Client: The site I care about has an aspartate on a helix, an exposed negative charge beside a patch of leucines. It belongs to a DNA-binding XRE family transcriptional regulator from Actinoplanes, possibly just one domain of it.

The target sequence is MTDTAPPHRQVTGDVDGQLIRKLRVEQGFTAATLARKAKPASLQHICDIERGRRKPSPVLLSRIAKALNTTSADLMRTPEAAGVNR

My starting nanobody, numbered sequentially along the chain, is QVQLVESGGGLVQAGGSLRLSCAVSGRTFSILNMGWFRQAPGKEREFVATIIVSFNLALYADSVKGRFTISRDTAKNMVFLQMNSLKIEDTALYYCAVRLANSRIGMYQPEAYAYWGQGTQVTVSS

Consultant: Every structure and binding effect we discuss is a model prediction, not an experimental finding. That aspartate is the target's Asp74, and the binder's CDR3 meets it through Arg99 and Met107, while Tyr108 and Gln109 reach the target's Arg77 loop. From CDR2, Phe55, Leu57 and Leu59 cover the target helix carrying Leu19 and Leu23. Each mutant is built on and compared with the incumbent, the best design so far, and all mutations are in the binder.

Client: After L57F and R99L, does the binder attach better?

Consultant: No, it is predicted to attach less well. Leu57 in CDR2 rests against target Leu23, and Arg99 forms a salt bridge with target Asp74. Leucine cannot replace that charge, which may explain the loss, but the mutant has no reliable pose to confirm it.

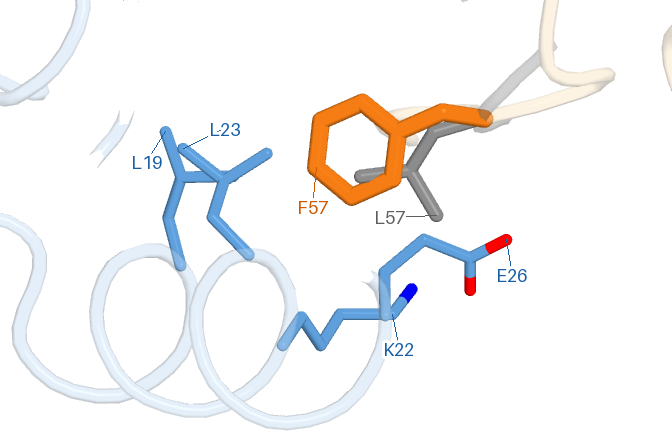
L57F overlaid on the earlier pose near target Lys22 and Leu23, with the old side chain gray, the new one orange and target residues blue. Only one of the repeated predictions is pictured each time, with dashes for its possible hydrogen bonds; only those that persist from model to model count as bonds in the text.

Client: Do L59D and G106A help or harm?

Consultant: They harm predicted binding. Leu59 lies against target Leu19, an unwelcoming neighbour for a charged aspartate. Gly106 in CDR3 only grazes target Ala73 and Asp74. The mutant's placement is uncertain, and either mutation could be responsible.

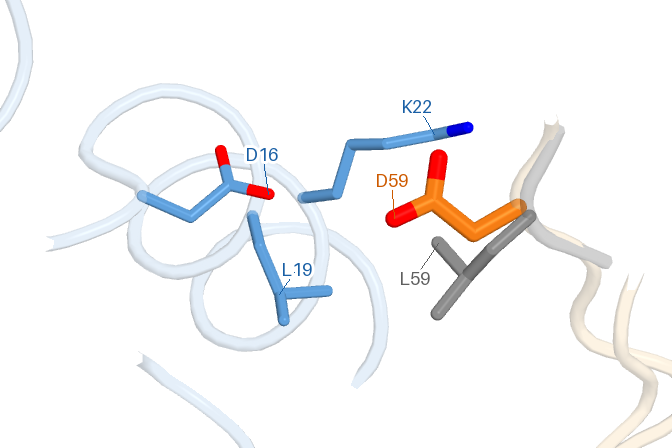
L59D overlaid on the earlier pose beside target Asp16, Leu19 and Lys22.

Client: Is F55Y with R99L a favourable change?

Consultant: No, the prediction is unfavourable. Phe55 covers target Leu23, Glu26 and Gln27, and tyrosine keeps its ring. Losing the Arg99 salt bridge again seems the likelier cause, though no dependable pose emerges.

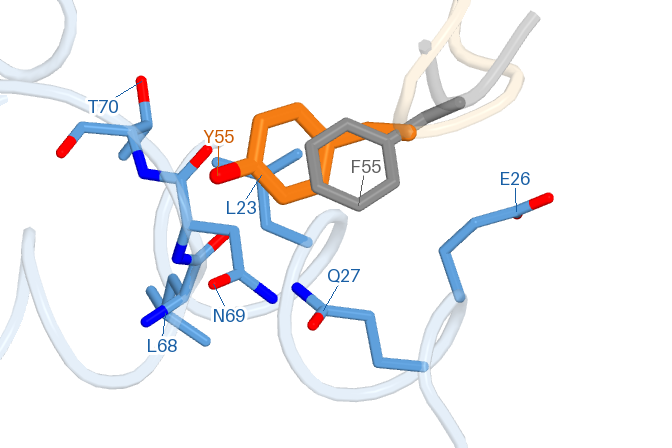
F55Y overlaid on the earlier pose near target Leu23, Glu26 and Gln27.

Client: Does it attach better with A58L and Y108Q?

Consultant: No, less well in the model. Ala58 in CDR2 just brushes target Lys22. Tyr108 hydrogen-bonds to target Asp16 and leans on Arg77. Glutamine can make hydrogen bonds but lacks the broad ring, a possible reason the mutant finds no settled position.

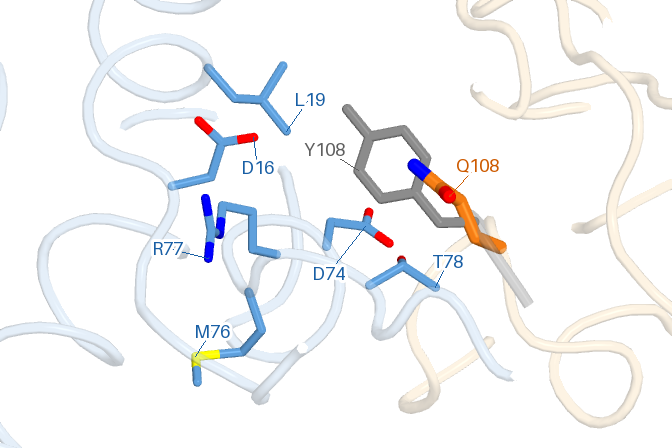
Y108Q with target Asp16, Leu19 and Arg77.

Client: Tell me plainly whether L32K and L57M help or harm.

Consultant: They help predicted binding, and this mutant becomes the incumbent. Leu32 in CDR1 has no lasting target contact, whereas Lys32 forms a salt bridge with target Asp74. At 57, leucine's contact with target Leu23 gives way to methionine's with Lys22, whose hydrocarbon stem suits a flexible, nonpolar partner. Either mutation or both could supply the gain.

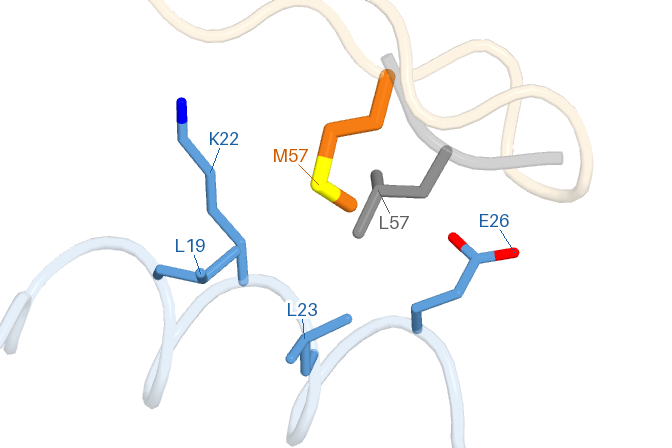
L57M with target Leu19, Lys22, Leu23 and Glu26.

Client: Is adding R99K and G106Y favourable?

Consultant: No, it is computed to be very unfavourable. Lysine keeps the charge that Arg99 offers target Asp74, though not its forked hydrogen-bonding head. Tyrosine puts a large ring where Gly106 skims the target. With no trustworthy pose, crowding is only a suspicion.

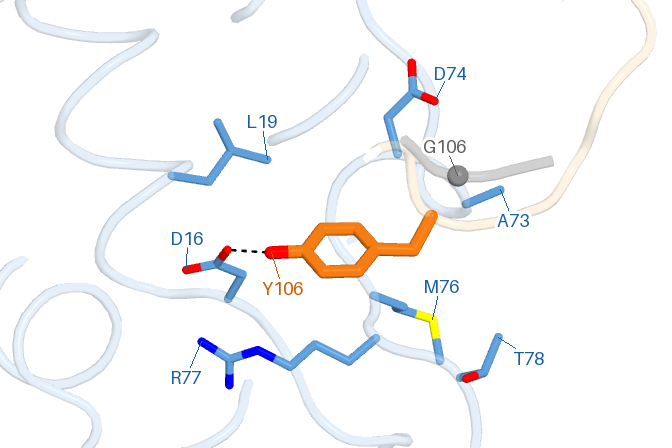
G106Y with target Ala73, Asp74, Met76 and Arg77.

Client: Do L59Y and G106L improve attachment?

Consultant: No, predicted attachment is far weaker. Both add bulk, one where Leu59 meets target Leu19 and the other near target Ala73 and Asp74. There may be too little room, although the new contacts are unresolved.

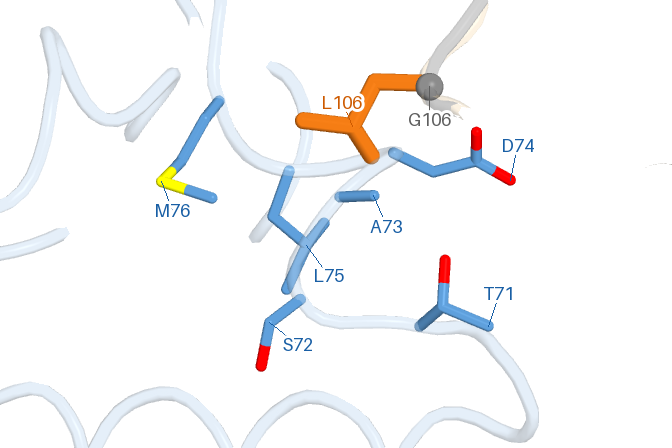
G106L overlaid on the earlier pose by target Ala73 and Asp74.

Client: What about R104Y and Y108E, help or harm?

Consultant: The model predicts severe harm. Arg104 in CDR3 hardly reaches target Ala73, but the incumbent's Tyr108 lies against target Met76 and Arg77 and bonds to Asp16. Glutamate removes the ring and could repel that aspartate. The mutant cannot be placed with confidence.

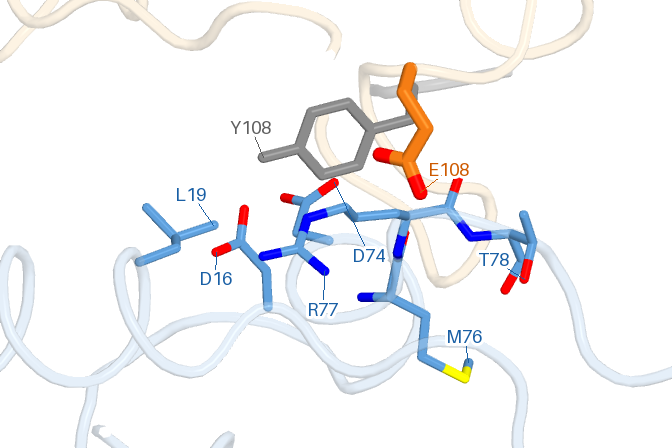
Y108E overlaid on the earlier pose among target Asp16, Met76 and Arg77.

Client: Are G106I and Q109V favourable?

Consultant: No, strongly unfavourable by prediction, with no clear pose. Gln109 hydrogen-bonds to the backbone of target Arg77 and touches Pro79, and valine's side chain cannot form such a bond. Isoleucine also replaces the flexible glycine near target Asp74, which may strain CDR3.

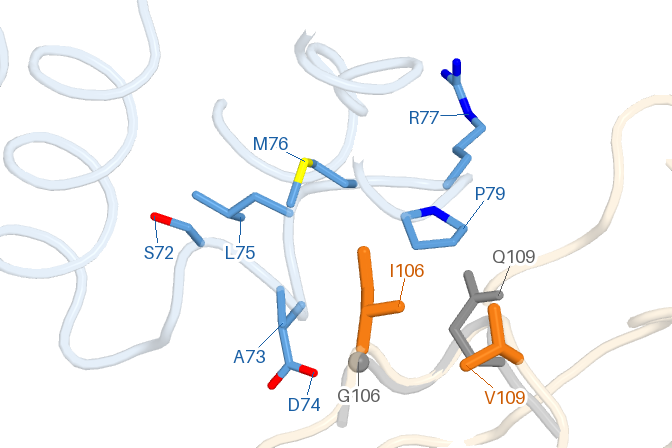
G106I and Q109V overlaid on the earlier pose near target Asp74, Arg77 and Pro79.

Client: Does the binder hold on better after I105L and Y108N?

Consultant: No, it is expected to hold far less well. Ile105 in CDR3 only grazes target Ala73 and Asp74, and leucine is a mild substitution. I suspect the small asparagine cannot cover target Met76 and Arg77 as tyrosine does, but the mutant's position is uncertain.

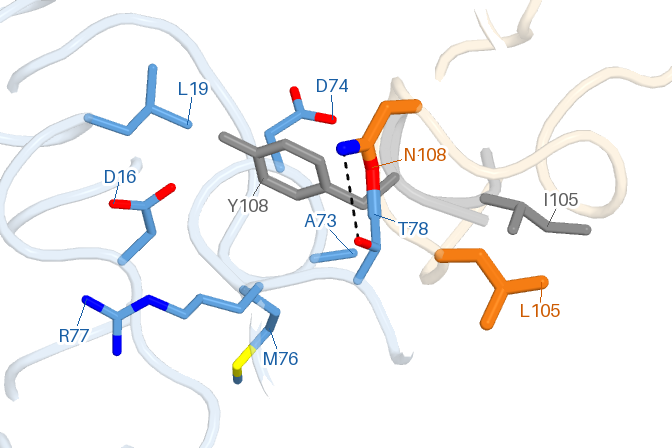
Y108N and I105L with target Asp16, Ala73, Asp74, Met76 and Arg77.

Client: Do F55N and L59Y help or harm?

Consultant: They do great harm to predicted binding. Asparagine offers little of the surface that Phe55 lays on target Leu23 and Glu26, while tyrosine enlarges the contact residue at target Leu19. Both could disturb CDR2's fit to this helix, and no firm pose results.

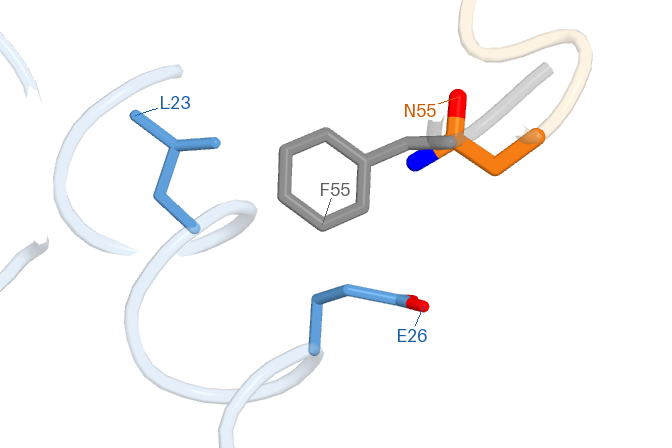
F55N overlaid on the earlier pose beside target Leu23 and Glu26.

Client: Would R99E with R104F be favourable?

Consultant: No, the computed effect is highly unfavourable. Glutamate reverses the charge facing target Asp74, so repulsion is a natural explanation, though there is no credible pose to show it. Replacing Arg104, a marginal neighbour of target Ala73, removes another positive charge.

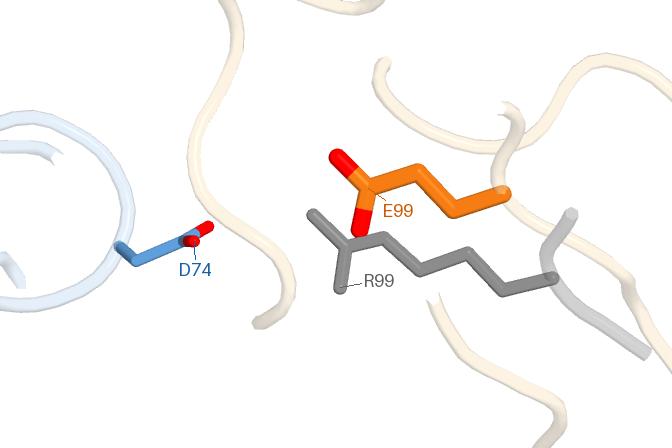
R99E with target Asp74.

Client: Is attachment better with G106W and Q109I?

Consultant: No, it is modelled as much poorer, with the binder's position unresolved. Tryptophan puts the largest side chain where there is none, near target Ala73 and Asp74. Isoleucine lacks the amide that Gln109 offers the target's Arg77 backbone. Either could be costly.

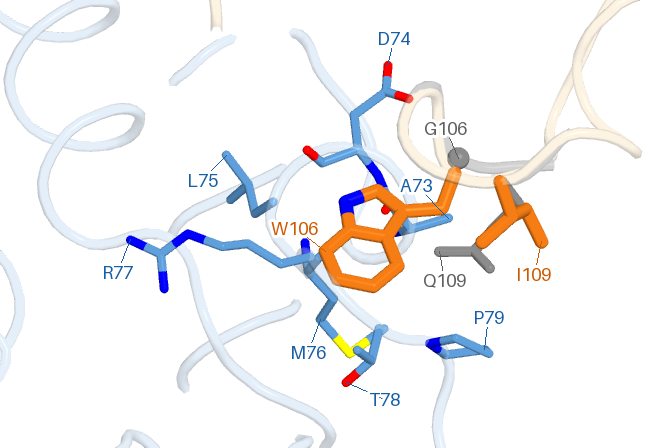
G106W and Q109I overlaid on the earlier pose near target Ala73, Asp74, Arg77 and Pro79.

Client: And I105L with G106V, help or harm?

Consultant: Heavy harm is predicted, and the pose is unreliable. Both original residues make only glancing contact with target Ala73 and Asp74, so lost contacts explain little. Every replacement of Gly106, even alanine, appears in a poorer mutant, suggesting that the loop needs glycine's small size or backbone freedom.

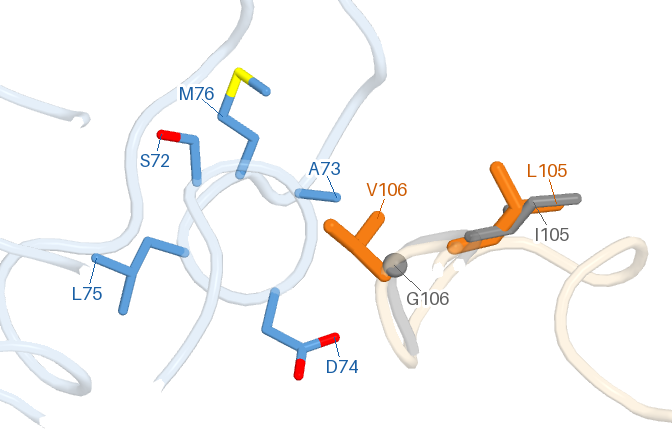
G106V and I105L overlaid on the earlier pose by target Ala73 and Asp74.

Client: Is the pair F55G and Y108I favourable?

Consultant: No, it is predicted to be deeply unfavourable. Glycine leaves no side chain for target Leu23 and Glu26. Isoleucine is nonpolar, but may be the wrong shape to spread over target Met76 and Arg77. The model offers no convincing placement.

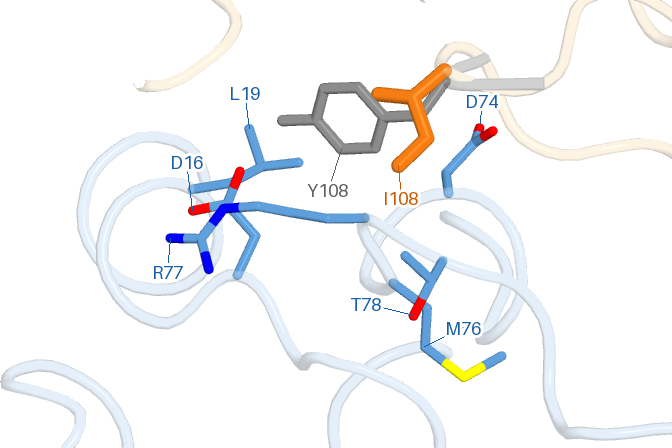
Y108I overlaid on the earlier pose among target Asp16, Met76 and Arg77.

Client: After F55R and Y108F, does it attach better?

Consultant: Yes, it is predicted to attach far better, making this the incumbent. Arg55 keeps phenylalanine's packing against target Leu23 and Glu26, adds a salt bridge with Glu26, and hydrogen-bonds to the target backbone at Leu68 and Asn69. Its long stem apparently stands in for the ring while its charged tip serves the polar rim.

Phe108 gives up the hydrogen bond to target Asp16, keeps Met76 and Arg77, and gains Leu19. The ring therefore seems to matter more than the hydroxyl, though the credit cannot be divided between these mutations.

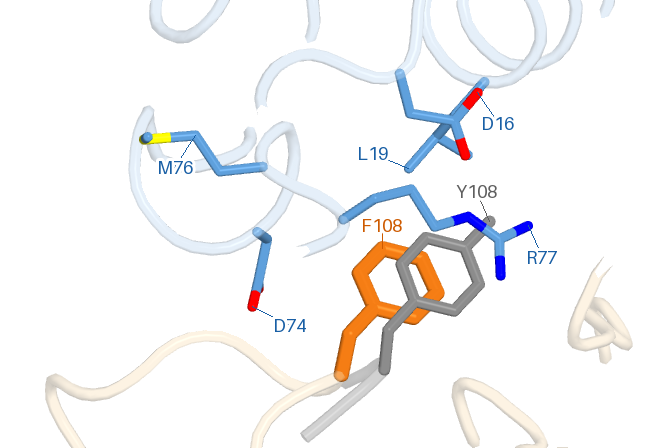
Y108F with target Asp16, Leu19, Met76 and Arg77.

Client: Do A58W and L59Y help or harm that design?

Consultant: They sharply harm predicted binding. The incumbent's Ala58 now hydrogen-bonds through its backbone to target Lys22, next to where Leu59 meets target Leu19. Adjacent large rings might displace this stretch, but the mutant's contacts cannot be read reliably.

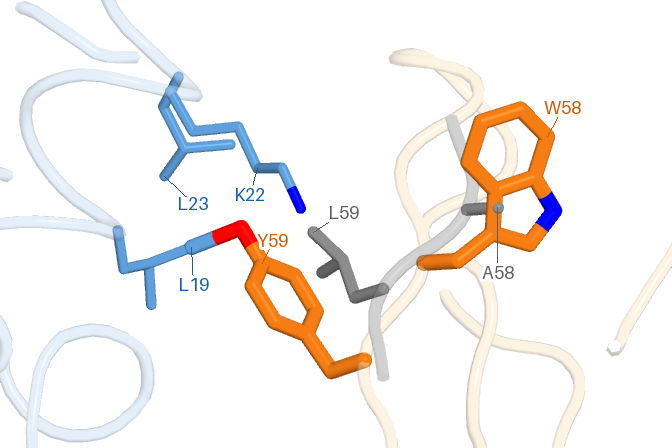
L59Y and A58W with target Leu19, Lys22 and Leu23.

Client: Are L59F and F108L favourable together?

Consultant: No, very unfavourable in the model, with no secure pose. Leu59 and Phe108 both touch target Leu19, and exchanging them keeps the overall composition. Shape presumably matters as well as greasiness, and leucine may not span target Met76 and Arg77.

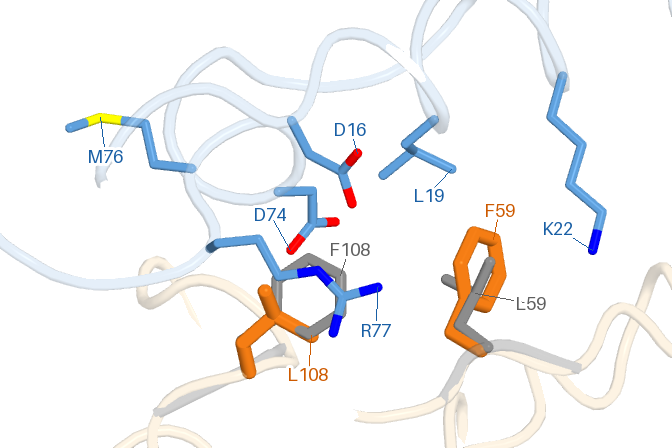
L59F and F108L overlaid on the earlier pose around target Leu19, Met76 and Arg77.

Client: Do A58E and M107R make it attach better?

Consultant: No, far less well by prediction. Opposite charges look attractive here, since Ala58 bonds to target Lys22 and Met107 rests on and bonds to target Asp74. But those bonds use the binder's backbone, and new charged side chains might upset the fit. Without a dependable pose, that remains an inference.

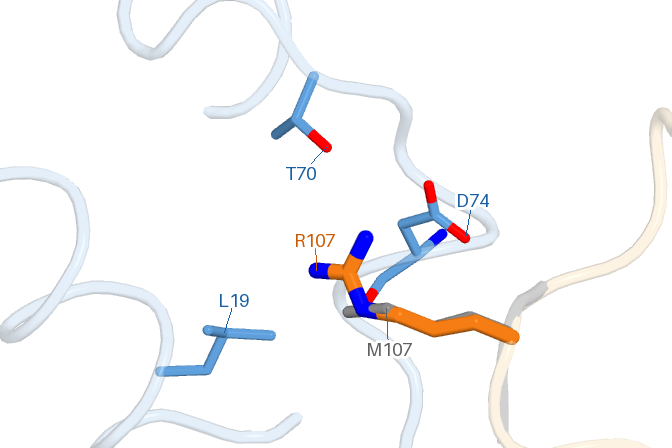
M107R overlaid on the earlier pose near target Leu19, Thr70 and Asp74.

Client: Which design comes out best overall?

Consultant: The one carrying L32K, F55R, L57M and Y108F. It is predicted to bind far better than the start, with moderate confidence in its interface.

Its sequence is QVQLVESGGGLVQAGGSLRLSCAVSGRTFSIKNMGWFRQAPGKEREFVATIIVSRNMALYADSVKGRFTISRDTAKNMVFLQMNSLKIEDTALYYCAVRLANSRIGMFQPEAYAYWGQGTQVTVSS

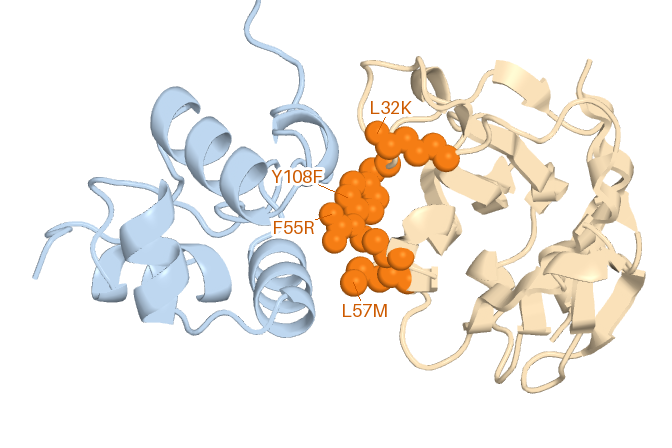
The whole final complex, target pale blue and binder pale orange, with side chains that differ from the start as orange spheres.

Client: So what does this target want from a binder?

Consultant: The predictions favor a nonpolar centre with complementary charges around it. On the target's Leu19 helix, they favor binder Leu59 against Leu19, flexible Met57 across Lys22, Leu23 and Glu26, and Arg55 pairing with Glu26. An aromatic ring at binder position 108, phenylalanine in the best design, covers target Leu19, Met76 and Arg77.

At target Asp74 they favor keeping Arg99 and Met107. Lys32's salt bridge is not among the final contacts, so its role is less certain. The target's Arg77 backbone takes a hydrogen bond from binder Gln109. The framework's Tyr60 also bonds to Arg77 through its backbone, while the binder's Lys65 brings a potentially repulsive charge close by.

The predictions discourage enlarging binder Ala58 or Gly106, putting rings or an acid at 59, removing the ring at 108, and losing Arg99 or the amide at 109. Since every mutant carries paired mutations, each of these preferences is an inference.